Editing a nanobody against a streptococcal putative hydrolase

A leucine lay among glutamates on a helical face of the target, a putative hydrolase from Streptococcus. The binder was a 113-residue nanobody, numbered sequentially along its chain rather than by an antibody scheme. All structures and binding outcomes here were computed predictions, not measurements.

Target sequence: MKILQEARDFVYAELKDEMSGHDWWHIVRVTNIAVEIAKQERADVFICELAALLHDIADGKLNESEEVGLQKVEQWLQNHQASEAEIAHVLEIVSTMSFKGDHQQKNISTLEGKIVQDADRLERLE

Starting nanobody: QVQLQESGGGLVQPGGSLRLSCAASGTTVSKHIMGWYRQAPGKERELVASISSNGGTYYAESVEGRFTISRDNVKNTLYLQMNSLKPEDTAMYYCRDLIKQSWGQGTQVTVSS

Modelled complex:
Amino acid sequence: MKILQEARDFVYAELKDEMSGHDWWHIVRVTNIAVEIAKQERADVFICELAALLHDIADGKLNESEEVGLQKVEQWLQNHQASEAEIAHVLEIVSTMSFKGDHQQKNISTLEGKIVQDADRLERLE
Amino acid sequence: QVQLQESGGGLVQPGGSLRLSCAASGTTVSKHIMGWYRQAPGKERELVASISSNGGTYYAESVEGRFTISRDNVKNTLYLQMNSLKPEDTAMYYCRDLIKQSWGQGTQVTVSS
């Protein structure tokens, strides 16, 4: 999938200057965990991988606000020919994940969204 | 700060039509990907339709060809036109701003003979 390699390149470029290599390795590990769970659950592996790769781009510490970050993710997906279904689903996942200490999670989540959220939580606890 | 108020739900017979509205404040519906979700009793909330910031639209297969998402930038309002309604369309319908991560309170649609 060409868009997945493009996402890896984009995220690496965005994160390489932030904290040495720690943020990038977080993305690699979360993505690997999410992909493995998605295979076991027969979920959409592509959506899980793409959302896992992009989830920290929306982080408020990398942007003026989380809103700016979410707009960046939408724009990136549009520019890389993601379908409207993919854009909606990835933004649903990323927008329900909070990285600023927000304990609020919306009750709505797809299987793919729950998988990515669980992968992120598992990686952070280790 | 963001408020989304759905309206337009109600009781309708199969084959009927309804138009849902979502009046927004504290956000601009034309600049954010917006969605309509629904939740039927005993089921998970599902995305029914979305309209992206550049106007591209998505529809769930179950409603494709019957539902139309649109927005009015002057009124700052999102719409869902629902035609050829079926009993399986019975659900609480919610408006969502995916960028602001905001939900409306919902409006009930009931399709019953």
């Amino acid at each position: 999938m060409k868009i997945l390699q493009e996402a890896r390149d984009f995220v690496y470029a965005e994160l390489k200057d932030e904290m040495s290599g720690h943020d990038w390795w977080h993305i690699v590990r979360v993505t690997n965990i999410a992909v493995e769970i998605a295979k076991q659950e027969r979920a959409d592996v592509f959506i899980c991988e793409l959302a896992a790769l992009l989830h920290d781009i929306a982080d408020g510490k990398l942007n003026e606000s989380e809103e700016v970050g979410l707009q960046k993710v939408e724009q990136w997906l549009q520019n890389h020919q993601a379908s409207e279904a993919e854009i909606a689903h990835v933004l649903e996942i990323v927008s329900t994940m909070s990285f600023k200490g927000d304990h609020q999670q919306k009750n709505i989540s797809t299987l793919e969204g729950k998988i990515v959220q669980d992968a992120d939580r598992l990686e952070r606890l280790e | 700060q963001v408020q989304l108020q759905e309206s337009g739900g109600g009781l309708v017979q199969p084959g009927g039509s309804l138009r849902l509205s979502c009046a927004a404040s504290g956000t601009t519906v034309s600049k954010h990907i917006m969605g309509w979700y629904r939740q039927a009793p005993g089921k998970e909330r599902e995305l029914v339709a979305s309209i992206s910031s550049n106007g591209g639209t998505y529809y769930a297969e179950s409603v494709e060809g019957r539902f139309t998402i649109s927005r009015d930038n002057v009124k700052n309002t999102l719409y869902l036109q629902m035609n050829s309604l079926k009993p399986e369309d019975t659900a609480m319908y919610y408006c969502r701003d995916l960028i602001k991560q905001s939900w409306g309170q919902g409006t009930q649609v009931t399709v019953s003979s």

That leucine, target L91, was contacted by binder I33 in CDR1 and L98 in CDR3. CDR2 met target E74, Q78, E84 and A85, while the framework reached target E92 and K114. Each candidate was made from the parent sequence, the best design up to that point, and compared with it.

1. Introduced into the parent sequence, S to I at position 53 produced a large loss in predicted binding. This CDR2 serine had hydrogen-bonded to target E74 and Q78, and the candidate had no reliable pose. Isoleucine lacks the hydroxyl that probably suited this polar spot.

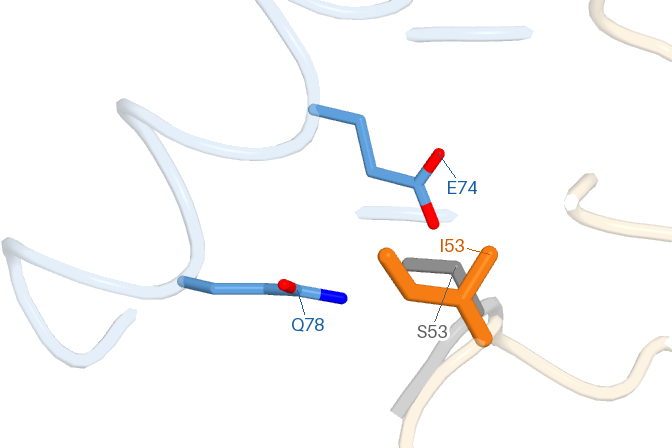
S to I at position 53 near target E74 and Q78, with the old side chain gray, the new one orange and target residues blue. These views use one predicted model apiece and draw its polar contacts as dashes; the text counts only contacts that most of the models share.

2. Given R to L at position 96, the candidate was expected to roughly equal the parent sequence in binding. The CDR3 arginine's hydrogen bond to target S95 disappeared, as did the one from binder Y37 to target E92, and leucine made no lasting contact. The arginine seemed dispensable, but the edit was not kept.

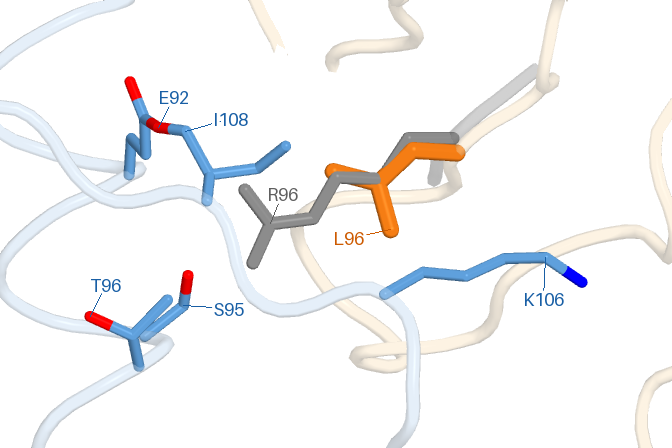
R to L at position 96, with target E92, S95 and T96.

3. Assessed next was S to Q at position 53; the candidate was predicted to underperform the parent sequence badly. Glutamine kept the backbone hydrogen bond to target E74, but traded serine's side-chain bonds to E74 and Q78 for packing on E74 and a bond to target Q75. Taken with the isoleucine result, this suggested a need for a side chain both short and polar.

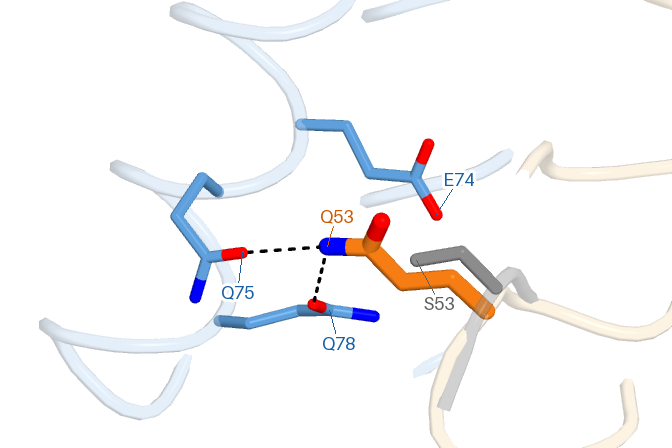
S to Q at position 53, with target E74, Q75 and Q78.

4. With S to G at position 52, the binder appeared in the model to bind less tightly. A backbone hydrogen bond to target E84 replaced that of the CDR2 serine. Binder L98 gained packing on target A88, but binder Y37 lost its packing on target E92 and binder R96 its bond to target S95. The added flexibility may have let the binder shift.

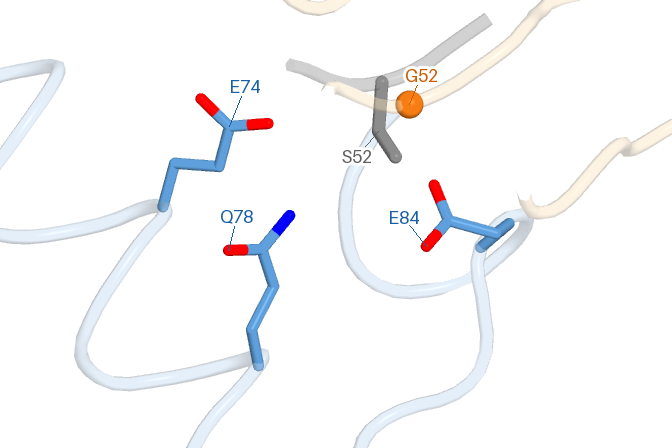
S to G at position 52, with target E74, Q78 and E84.

5. Benchmarked against the parent sequence, the candidate with G to A at position 56 ranked far lower for predicted binding. The CDR2 glycine had only grazed target E84, and alanine gave no dependable pose. So faint a contact explained little; the loop may need a backbone shape that glycine adopts most easily.

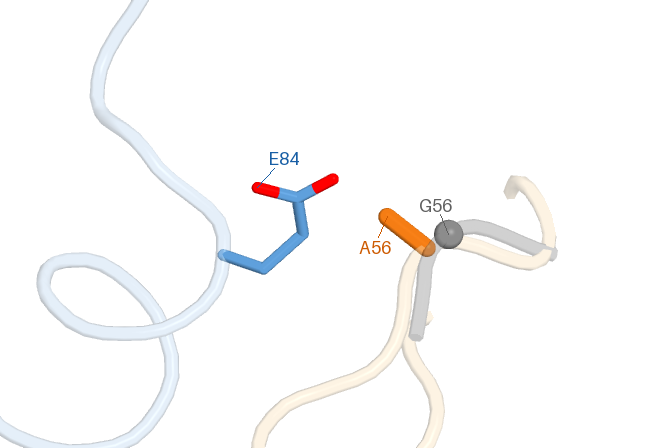
G to A at position 56, with target E84.

6. Introduced together, N to H at position 54 and Q to W at position 101 produced a loss in predicted binding. In CDR2, histidine hydrogen-bonded to target Q78 and E84, which asparagine had only brushed. In CDR3, tryptophan packed on target S95, T96 and F99, giving up glutamine's contact with target L70. Binder Y37 also lost its bond to target E92. Neither edit could be blamed alone.

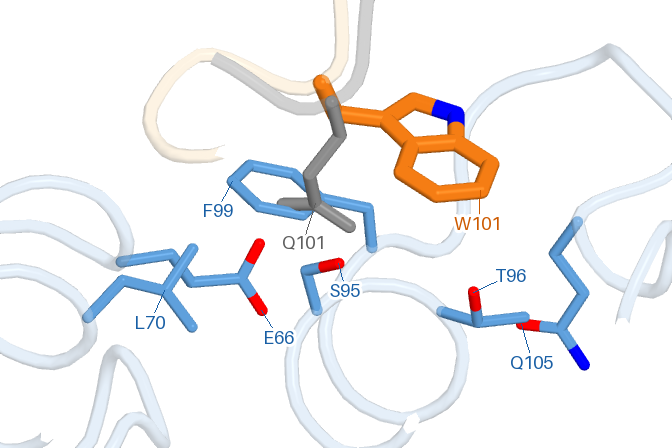
Q to W at position 101, with target L70, S95, T96 and F99.

7. Given H to F at position 32 and T to I at position 57, the candidate was expected to surpass the parent sequence in binding. The CDR1 phenylalanine packed on target E67 and Q71, which histidine had scarcely reached; a ring can rest on the carbon stems of such polar side chains. In CDR2, position 57 remained marginal to target E84. The edits were not tested separately, and both were carried forward.

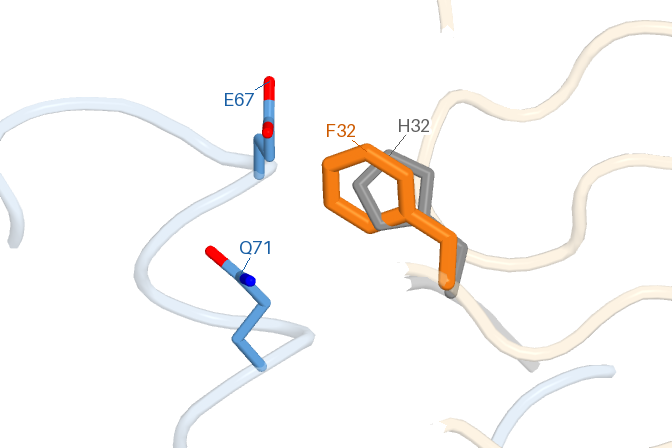
H to F at position 32, with target E67 and Q71.

8. Assessed as a pair were S to T at position 50 and R to S at position 96; the candidate was predicted to perform much like the parent sequence. The CDR2 threonine packed on target A88 as binder I33 left it, and S96 had no persistent contact. Binder L98 took up a backbone bond to target S95 and binder N54 packed on target Q78, while binder S52 lost its bond to target E84. The changes may have offset one another, and neither edit was kept.

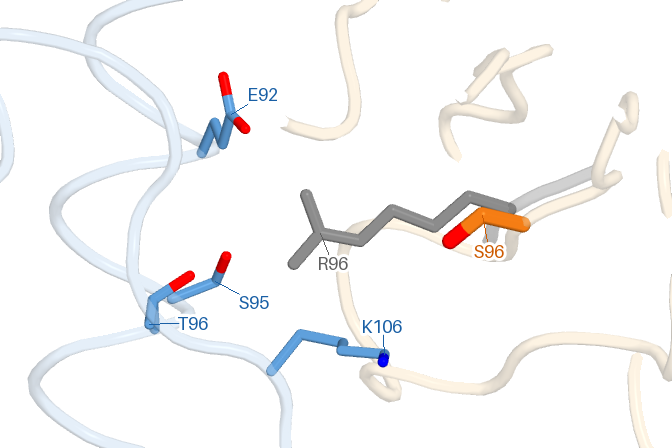
R to S at position 96, with target E92, S95 and T96.

9. With Y to E at position 58, the binder appeared in the model to bind far less tightly. The CDR2 tyrosine had lain against target E84 and A85, and the candidate found no convincing pose. The edit removed a broad ring and probably set one negative charge against another.

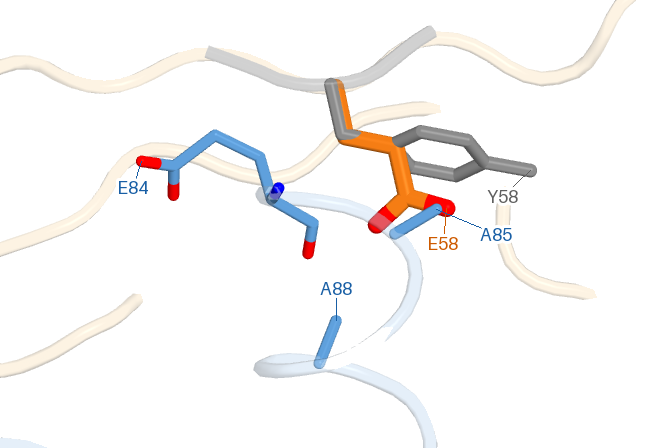
Y to E at position 58, laid onto the earlier design's pose, with target E84, A85 and A88.

10. Benchmarked against the parent sequence, the candidate with I to T at position 99 ranked far lower for predicted binding. The CDR3 isoleucine had packed against target E67, L70, Q71 and L91, whereas threonine yielded no trustworthy pose. A smaller, more polar side chain presumably covered those leucines poorly.

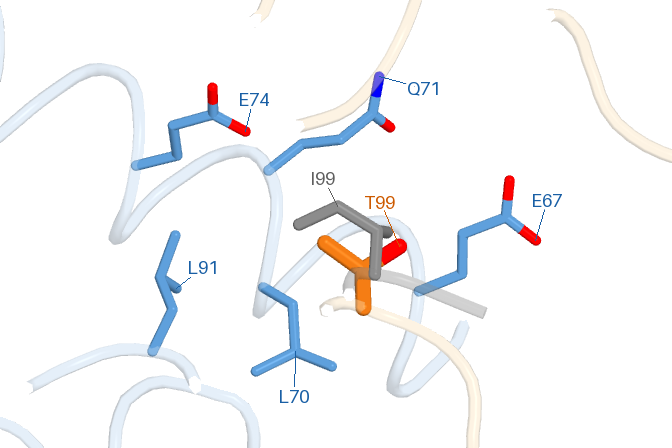
I to T at position 99, with target E67, L70, Q71 and L91.

11. Introduced into the parent sequence, G to S at position 56 produced a large loss in predicted binding. As with alanine, the model could not place the binder with confidence. Even a small polar side chain seemed unwelcome beside target E84.

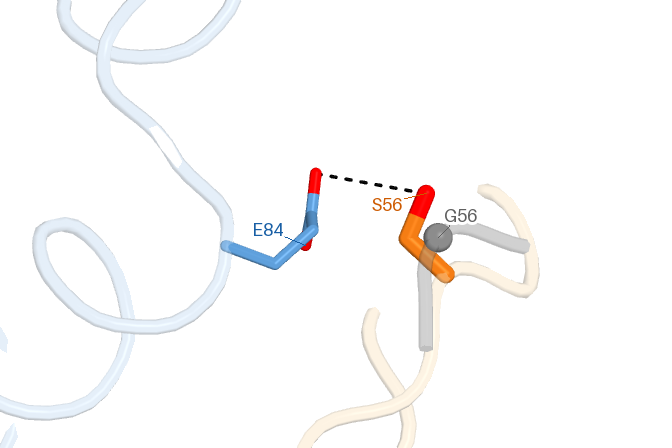
G to S at position 56, with target E84.

12. Given N to Q at position 54, the candidate was expected to fall far short of the parent sequence in binding. Glutamine packed on and hydrogen-bonded to target Q78, where asparagine had been peripheral, so the contacts did not explain the loss. Histidine had also added contacts here in a weaker candidate; asparagine perhaps served the shape of the loop.

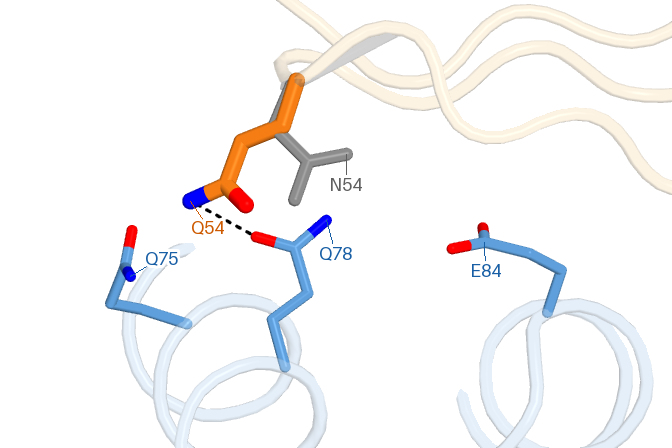
N to Q at position 54, with target Q75, Q78 and E84.

13. Assessed next was L to F at position 98; the candidate was predicted to outperform the parent sequence. By this stage the CDR3 leucine only skimmed the target, whereas phenylalanine packed on target A88, L91 and E92. The larger ring likely covered this partly nonpolar stretch of helix better. The edit was carried forward.

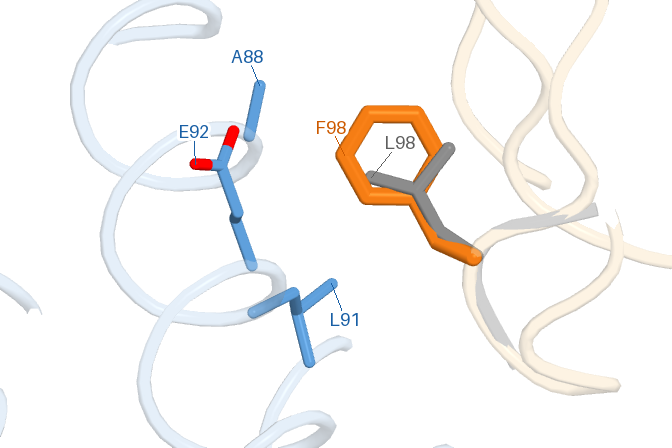
L to F at position 98, with target A88, L91 and E92.

14. With F to R at position 98, the binder appeared in the model to bind far less tightly. The ring's packing was gone, and no credible pose emerged. Although target E92 offered an opposite charge, target A88 and L91 evidently favored a nonpolar partner.

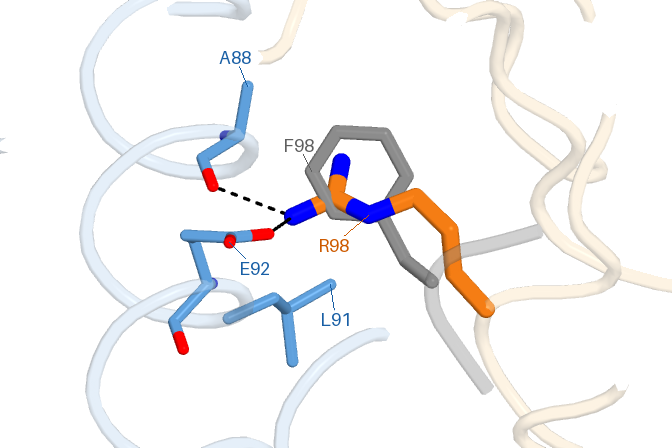
F to R at position 98, with target A88, L91 and E92.

15. Benchmarked against the parent sequence, the candidate with I to P at position 33 ranked far lower for predicted binding. Proline packed on target E74 and L91 just as isoleucine had, leaving the loss unexplained by contacts. Its rigid ring and missing backbone NH may have disturbed CDR1.

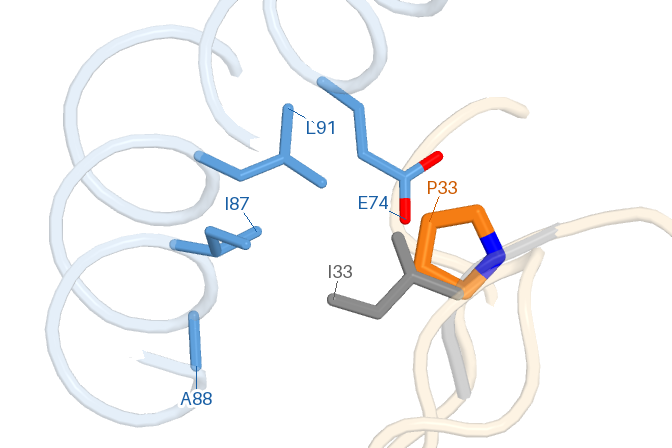
I to P at position 33, with target E74 and L91.

16. Introduced into the parent sequence, I to H at position 33 produced little net change in predicted binding. Histidine kept the packing on target E74 and L91 and added a hydrogen bond to E74. Binder R45 gained a backbone bond to target S109, while binder Q101 lost its packing on target S95. This half-polar spot seemed to accept either side chain, and isoleucine stayed.

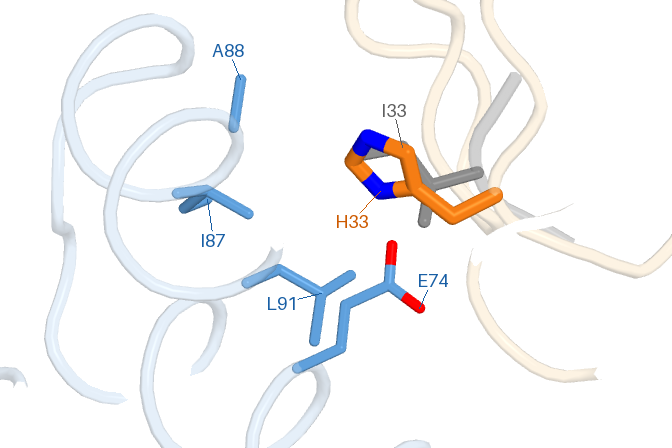
I to H at position 33, with target E74 and L91.

17. Given G to S at position 56, now alongside F98, the candidate was expected to fall far short of the parent sequence in binding. This time serine packed on target E84, but hydrogen bonds were lost from binder S52 to target E84, binder S53 to target Q78 and binder Y37 to target E92. That fitted the idea that a side chain here displaces CDR2.

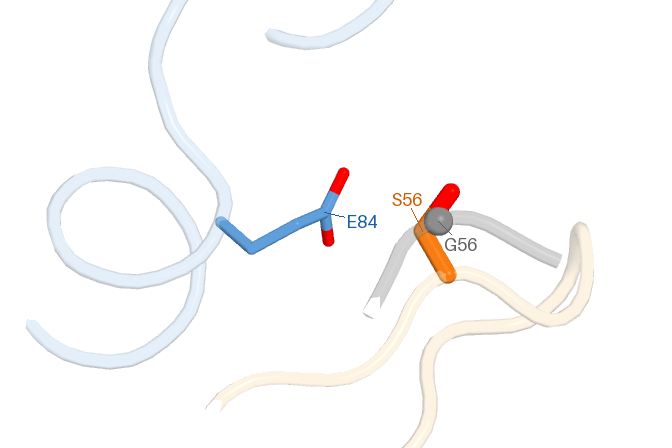
G to S at position 56, with target E84.

18. Assessed next was R to Y at position 96; the candidate was predicted to outperform the parent sequence. Tyrosine retained the hydrogen bond to target S95, and binder Q101 gained one to that residue's backbone. Since the candidates with leucine or serine had lost the arginine's bond at no evident cost, the gain may have come from the ring helping to position Q101. The edit was kept.

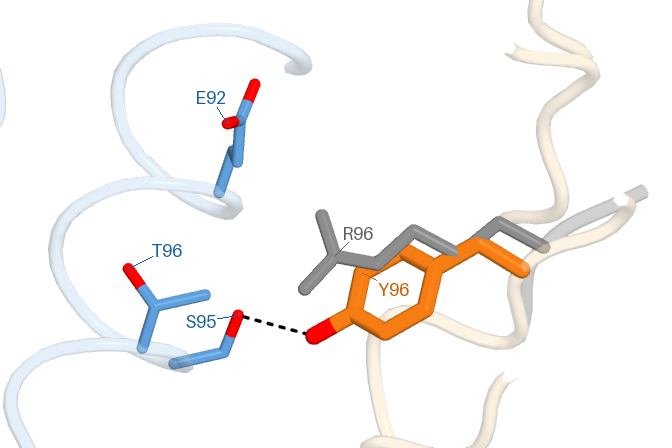
R to Y at position 96, with target E92, S95 and T96.

That candidate was the best overall, carrying F32, I57, Y96 and F98. Its modelled interface was confident, and its predicted binding was far better than that of the starting nanobody.

Final sequence: QVQLQESGGGLVQPGGSLRLSCAASGTTVSKFIMGWYRQAPGKERELVASISSNGGIYYAESVEGRFTISRDNVKNTLYLQMNSLKPEDTAMYYCYDFIKQSWGQGTQVTVSS

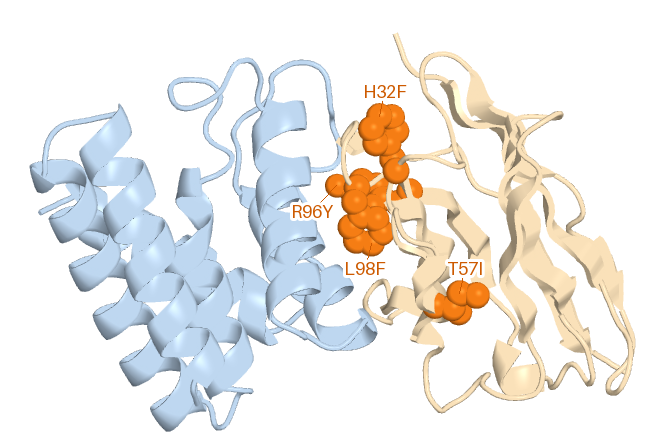
The whole final complex, with the target pale blue, the binder pale orange and the side chains that differ from the start as orange spheres.

For this target, the predictions favored nonpolar packing around its L70, A88 and L91, supplied by isoleucine at binder position 99 and phenylalanine at 98, with isoleucine or histidine at 33. They favored tyrosine at 96 beside target S95 and at 58 over target E84 and A85. Phenylalanine at 32, against target Q71, was supported only together with isoleucine at 57. In CDR2 they favored small residues: serines at 52 and 53 to bond with target E84, E74 and Q78, asparagine at 54 and glycine at 56. Salt bridges from binder K100 to target E67 and binder E44 to target K114 were present in the final model but were never edited.

The predictions argued against larger residues at binder positions 53, 54 and 56, glycine at 52, proline at 33, an acid at 58, a positive charge at 98 and a small polar residue at 99. Extra contacts alone were no guarantee of better predicted binding.